# Side-chain swaps in a minibinder against a DUF4258 protein

The target is a DUF4258 domain-containing protein from Chlorobiaceae: MLILTRHCKEMLEQRNIVETLVYSAVEKPDKVENHDDGTRHYLKKIDNNNKWLRIIVNVQEDPNKAVTAFFDRRLRKKV

The starting design is a minibinder of 87 residues: MSEEEEEEELEEMITLLGLIMKNDDKIDPKVLKIFMKRVEESEVVSDSIKKFAKKIKKYFNQGAPVEVIKKLLKKAFKLILKLFESQ

The site spans strands and helices of the target. Binder helix 1 lies across the strands, with Ile14, Thr15 and Leu19 against target Phe70, Ile56, Thr39 and Asn58. The loop after it forms hydrogen bonds with target Lys65 and Arg6. Binder helix 4 runs along the target helix bearing His7, Glu10, Met11 and Arg15, and reaches target Phe70, Arg73 and Arg74.

All structures here are modeled, and every binding outcome is a prediction drawn from them, not a measurement. Each trial alters the template, the best design so far, and is compared with it.

## The start of helix 1 and the length of helix 4

Trial 1 combines E7R and E11Y, replacing two helix 1 glutamates that rest against target Arg74. Predicted binding is much weaker. Binder Arg7 forms a salt bridge with target Asp72 but sits near target Arg73 and Arg74, while Tyr11 meets target Arg54, Phe70 and Arg76. Charge repulsion may contribute, although the two swaps cannot be separated.

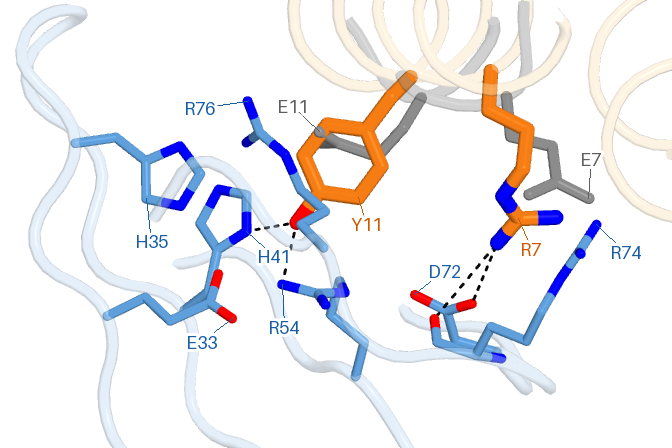
E7R and E11Y near target Arg54, Asp72, Arg74 and Arg76, with old side chains in gray, new ones in orange and target residues in blue. Here and below, any dashes link polar atoms that lie close in one sampled model; the text goes by what most predictions agree on, which may be fewer bonds.

In trial 2, L81E replaces a helix 4 leucine lying against target Arg15 and Phe70. The variant is predicted to bind worse. Glu81 pairs with target Arg15 but no longer reaches Phe70, suggesting that a salt bridge does not make up for lost nonpolar packing.

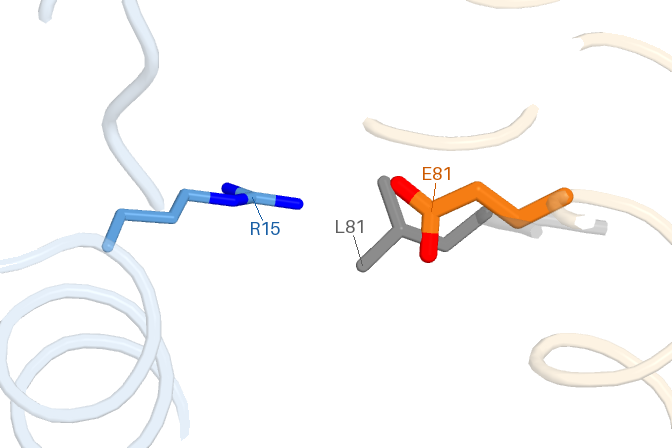
L81E beside target Arg15, with the old binder laid onto the new pose.

Trial 3, K74Y, replaces the helix 4 lysine that forms a salt bridge with target Glu10. This design is far less likely to bind, by the model. No reliable arrangement of the complex emerges, so it is only an inference that this template depends on the charge pair.

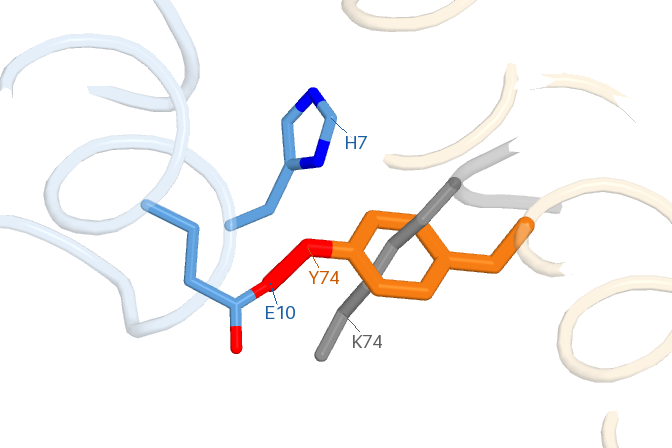
K74Y with target His7 and Glu10.

Trial 4 makes K71A at a helix 4 position with no consistent target contact. The swap is predicted to be strongly deleterious. The binder shifts, and its Lys22, Asn23 and Asp24 lose their hydrogen bonds to the target. Ala71 makes no steady contact either, so local contacts do not explain the result.

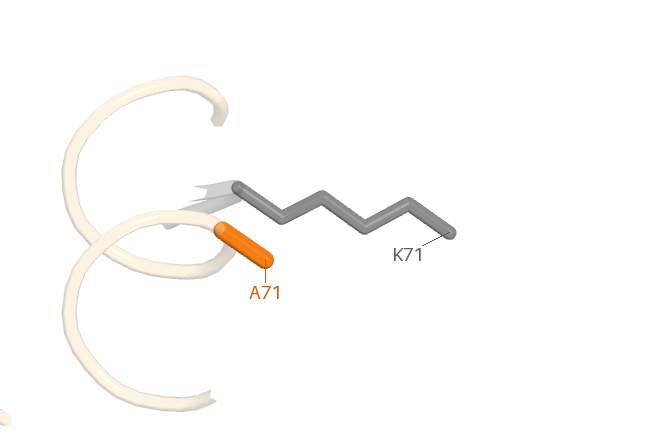
K71A, with no target residue close enough to be drawn.

## The binder loop and both contact helices

Trial 5 pairs K22Y with N23A where helix 1 enters the loop. Both original residues hydrogen-bond to target Lys65, Lys22 through its backbone. Together the swaps are predicted to impair binding severely. The binder cannot be placed with confidence, perhaps because this junction is disturbed, and neither swap can be singled out.

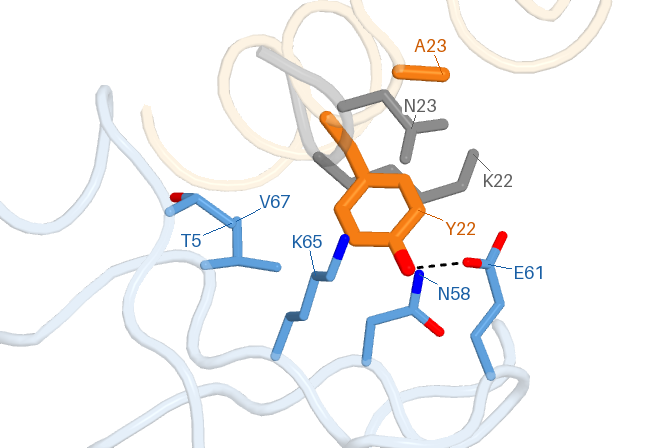
K22Y and N23A near target Asn58, Glu61, Lys65 and Val67.

Trial 6 introduces E85Y in helix 4, where the glutamate has a salt bridge to target Arg15 and a backbone hydrogen bond to target Arg73. The swap is predicted to be neutral and is not kept. Tyr85 lies against both arginines, retains the backbone bond, and hydrogen-bonds to target Arg15 and the backbone of target Phe71. These contacts plausibly offset the lost charge pair.

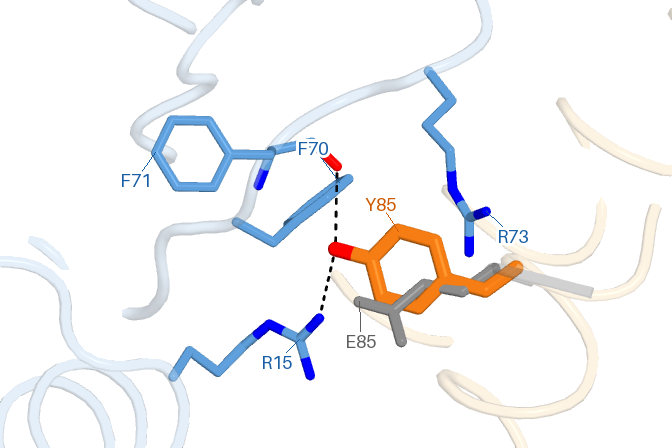
E85Y among target Arg15, Phe70, Phe71 and Arg73.

In trial 7, G18E replaces a helix 1 glycine that only grazes target His7 and Val67. Predicted binding is far weaker, and the model finds no dependable placement. A long, charged side chain probably fits poorly so close to the target's strands.

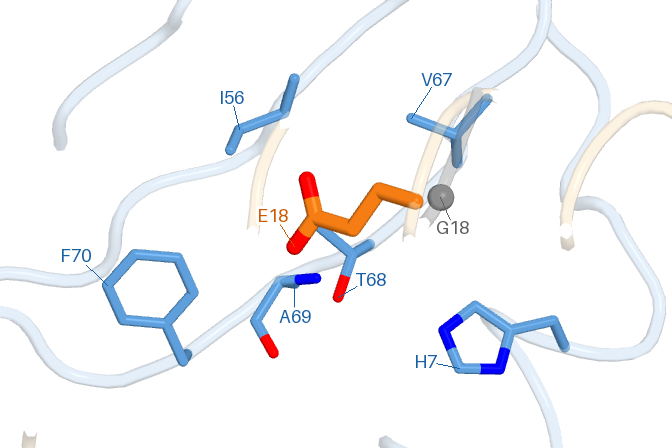
G18E laid onto the earlier design's pose, near target His7, Ile56, Val67 and Thr68.

Trial 8, E7Q, removes the charge from a binder residue touching target Arg74. Predicted binding is essentially unchanged, and the template keeps Glu7. Gln7 makes the same contact, so the negative charge appears dispensable.

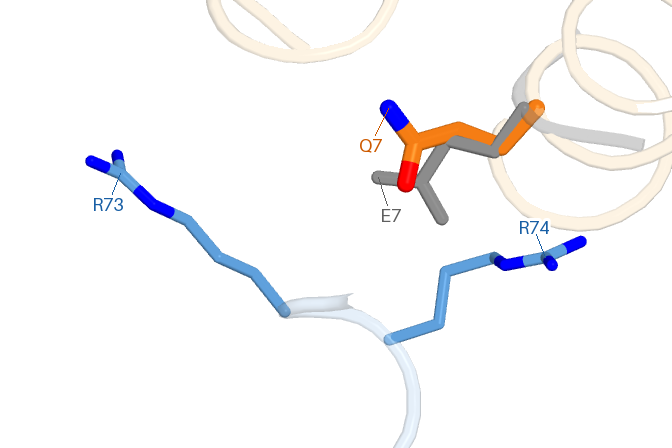
E7Q beside target Arg73 and Arg74.

Trial 9 makes F84A in helix 4, where the ring sits against target Phe70 and Arg74. The variant is less likely to bind, by the model. Ala84 retains only the Phe70 contact, and binder Lys22 and Asp24 lose hydrogen bonds. A methyl group seems too small to span this patch.

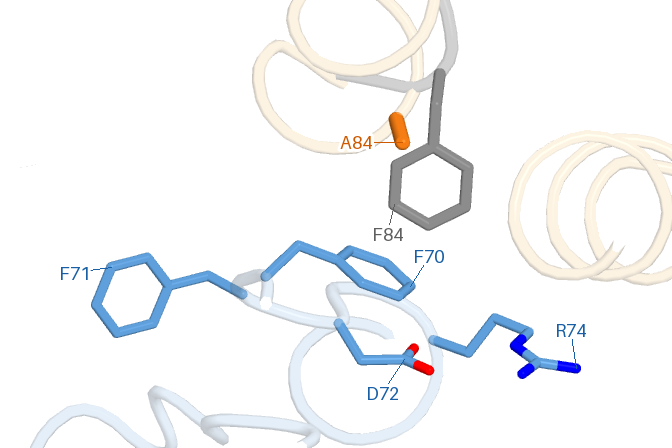
F84A with target Phe70, Phe71, Asp72 and Arg74.

In trial 10, L19Q replaces the helix 1 leucine covering target Thr39 and Asn58. The design is predicted to bind much worse. Its position on the target is uncertain, but since glutamine is similar in size, lost nonpolar character is a reasonable explanation.

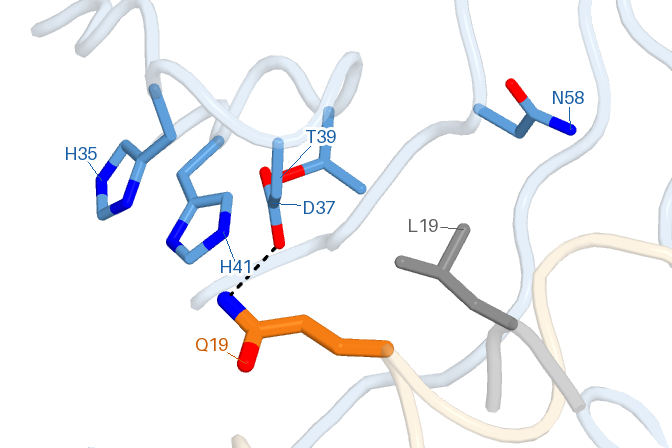
L19Q near target Thr39, His41 and Asn58.

Trial 11, N23K, changes the loop asparagine that hydrogen-bonds to target Lys65. The model makes binding far less likely and yields no trustworthy complex. Losing that bond and bringing two lysines together may both contribute.

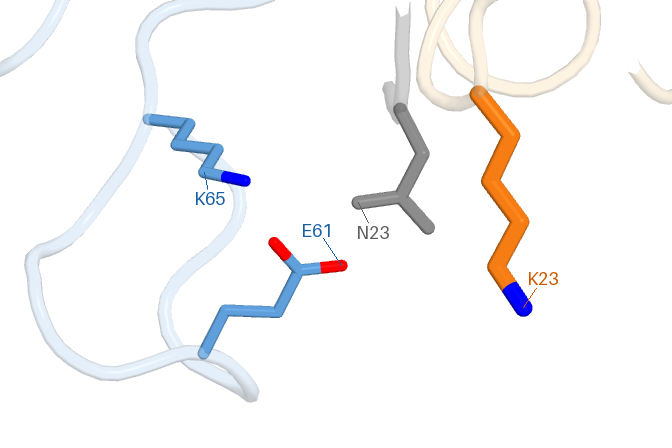
N23K with target Glu61 and Lys65.

## Helix 1 against the target's strands

Trial 12 applies E11L to the starting design, still the template, in which Glu11 touches target Arg74. The swap is predicted to improve binding and enters the template. Leu11 settles against target His41 and Arg54. Binder Glu8 gains a salt bridge to target Arg74, and binder Thr15 reaches target Thr39. Leucine likely suits the histidine ring and the nonpolar stem of the arginine.

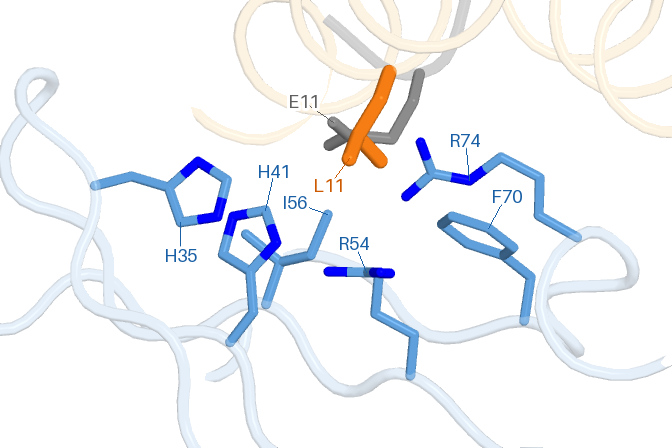
E11L among target His41, Arg54, Phe70 and Arg74.

Trial 13 combines L11Y and T15Y. Binder Leu11 contacts target His41 and Arg54, and Thr15 contacts target Thr39 and Ile56. The pair is predicted to be highly deleterious. Tyr11 turns to target Phe70 and Arg74, while Tyr15 meets target His41 and Ile56 and hydrogen-bonds to Asp37. Binder Leu19 loses its packing, so the two rings together may prop the helix away from the strands.

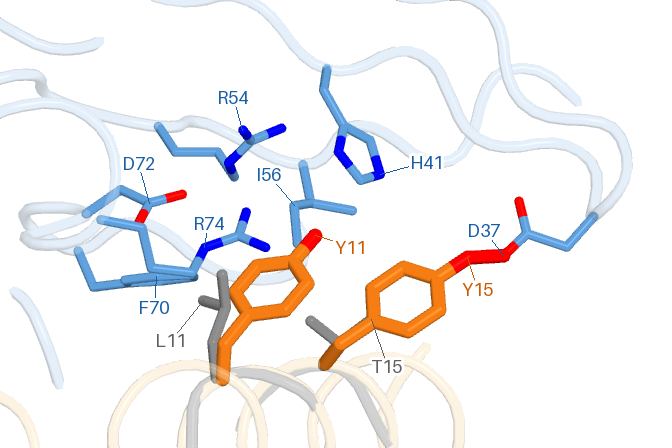
L11Y and T15Y near target Asp37, His41, Ile56, Phe70 and Arg74, with the old binder laid onto the new pose.

In trial 14, G18A adds a methyl group where the binder makes only glancing contact with target His7 and Val67. Predicted binding is stronger, and Ala18 joins Leu11 in the template. It nestles against target Val67 and Thr68, probably filling a space that cannot accommodate glutamate, and alanine also favors helices. Nearby, binder Lys22 trades its hydrogen bond to target Lys65 for a salt bridge with target Glu61.

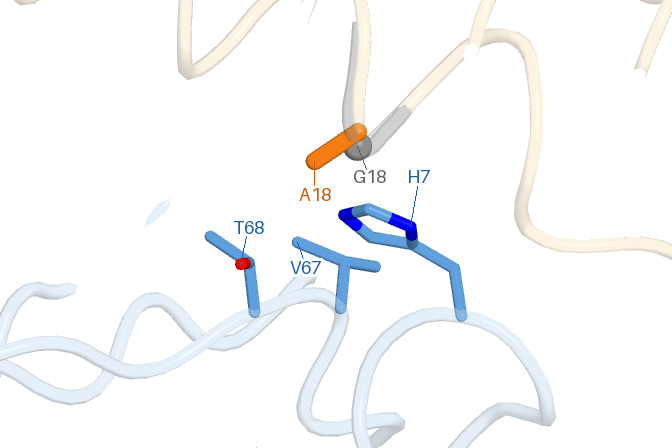
G18A with target His7, Val67 and Thr68.

## Contacts along the target's helices

Trial 15 makes E7S and F84I. Both old residues touch target Arg74, and Phe84 also meets target Phe70 and Asp72. The variant is predicted to bind worse. Ser7 and Ile84 both reach target Arg74, but binder Ile84 and Ile14 are out of contact with target Phe70. Uncovering that ring may be the cost, though neither swap is tested alone.

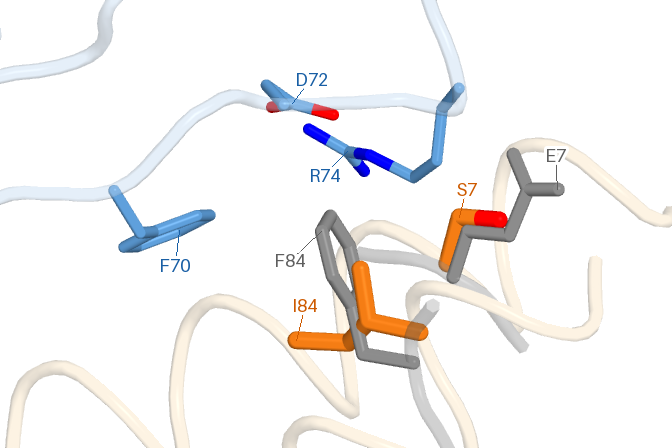
E7S and F84I near target Phe70, Asp72 and Arg74.

Trial 16 couples T15L with K74Q, replacing the threonine on target Thr39 and Ile56 and the lysine paired with target Glu10. Predicted binding is much weaker. Gln74 hydrogen-bonds to target Glu10 and touches His7 and Met11, but Leu15 only brushes the strands. The binder shifts, taking Leu11 off target His41 and Arg54. Extra bulk at position 15, the lost salt bridge or both could be responsible.

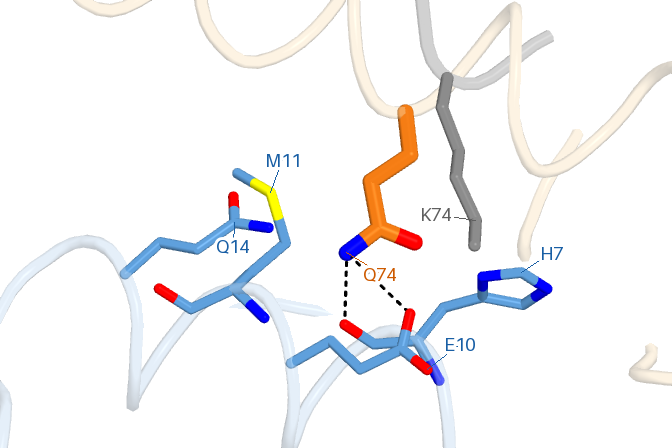
K74Q with target His7, Glu10, Met11 and Gln14.

Trial 17 combines K70R and K74Y in helix 4. Lys70 has no regular partner on the target, and Lys74 pairs with target Glu10. The combination is predicted to be beneficial, and both swaps enter the template. Arg70 lies against target Arg6 despite their like charges, Tyr74 covers target His7 and Met11, and binder Lys22 and Asp24 regain their hydrogen bonds. The new packing may outweigh the lost salt bridge. The contrast with K74Y alone in trial 3 could reflect Arg70, the Leu11 and Ala18 now present, or both.

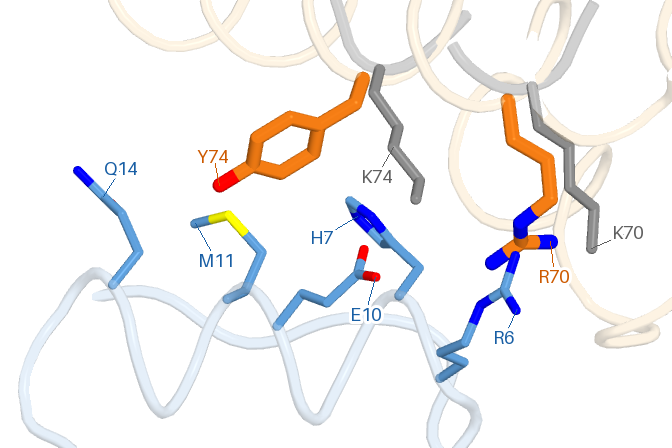
K70R and K74Y along target Arg6, His7, Glu10 and Met11.

In trial 18, D24F replaces a loop aspartate that touches target Arg6 and hydrogen-bonds to its backbone. The swap is predicted to impair binding. Phe24 hardly reaches that arginine, and binder Arg70 loses its packing there too. The small polar side chain probably anchors the loop in a way the ring cannot.

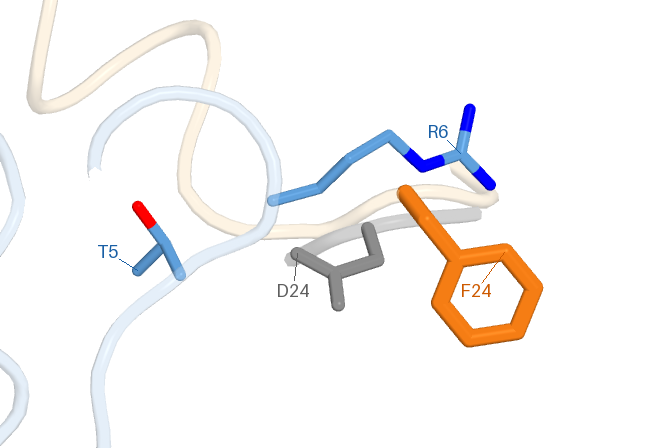
D24F beside target Thr5 and Arg6.

Trial 19, F84Y, adds a hydroxyl to the binder ring resting on target Phe70, Asp72 and Arg74. The variant is about as likely to bind, by the model, so Phe84 stays. Tyr84 keeps those contacts and adds a hydrogen bond to target Asp72, while binder Ile14 loses touch with target Phe70. The gain and loss may cancel.

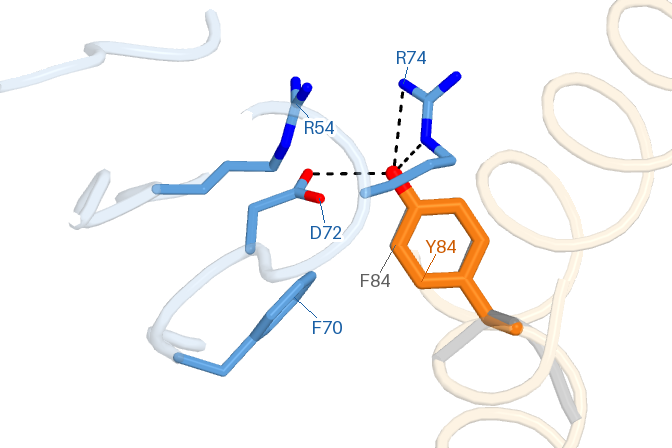
F84Y among target Arg54, Phe70, Asp72 and Arg74.

## The whole interface

The best design carries E11L, G18A, K70R and K74Y: MSEEEEEEELLEMITLLALIMKNDDKIDPKVLKIFMKRVEESEVVSDSIKKFAKKIKKYFNQGAPVEVIRKLLYKAFKLILKLFESQ

It is predicted to bind far better than the starting design, and its interface is modeled with confidence.

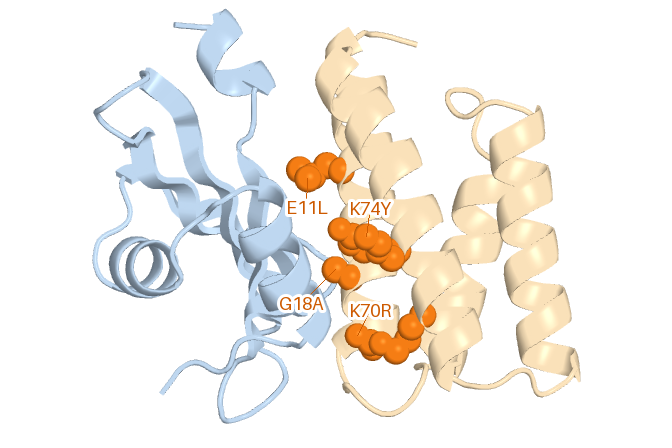
The final complex, with the target in pale blue, the binder in pale orange and side chains that differ from the start as orange spheres.

Against the target's strands, the predictions favor a compact, mostly nonpolar face on binder helix 1: leucine at 11 and 19 and alanine at 18, alongside the original Ile14 and Thr15. In the loop they favor the small hydrogen-bonding residues Asn23 and Asp24, facing target Lys65 and Arg6.

On helix 4 they favor Leu81 and an aromatic ring at 84 over target Phe70. Binder Phe77, never varied, shares target His7 and Met11 with Tyr74, which is favored only in the design that also has Arg70, Leu11 and Ala18. Binder positions 7 and 85 have some latitude, accepting glutamine and tyrosine respectively.

The predictions disfavor glutamate at binder position 18 or 81, glutamine at 19, lysine at 23, phenylalanine at 24 and alanine at 84. Arginine at 7, tyrosine at 11 and larger residues at 15 are suspect, on evidence from paired swaps only. The predictions also favor keeping binder Lys71, even though it has no steady contact with the target.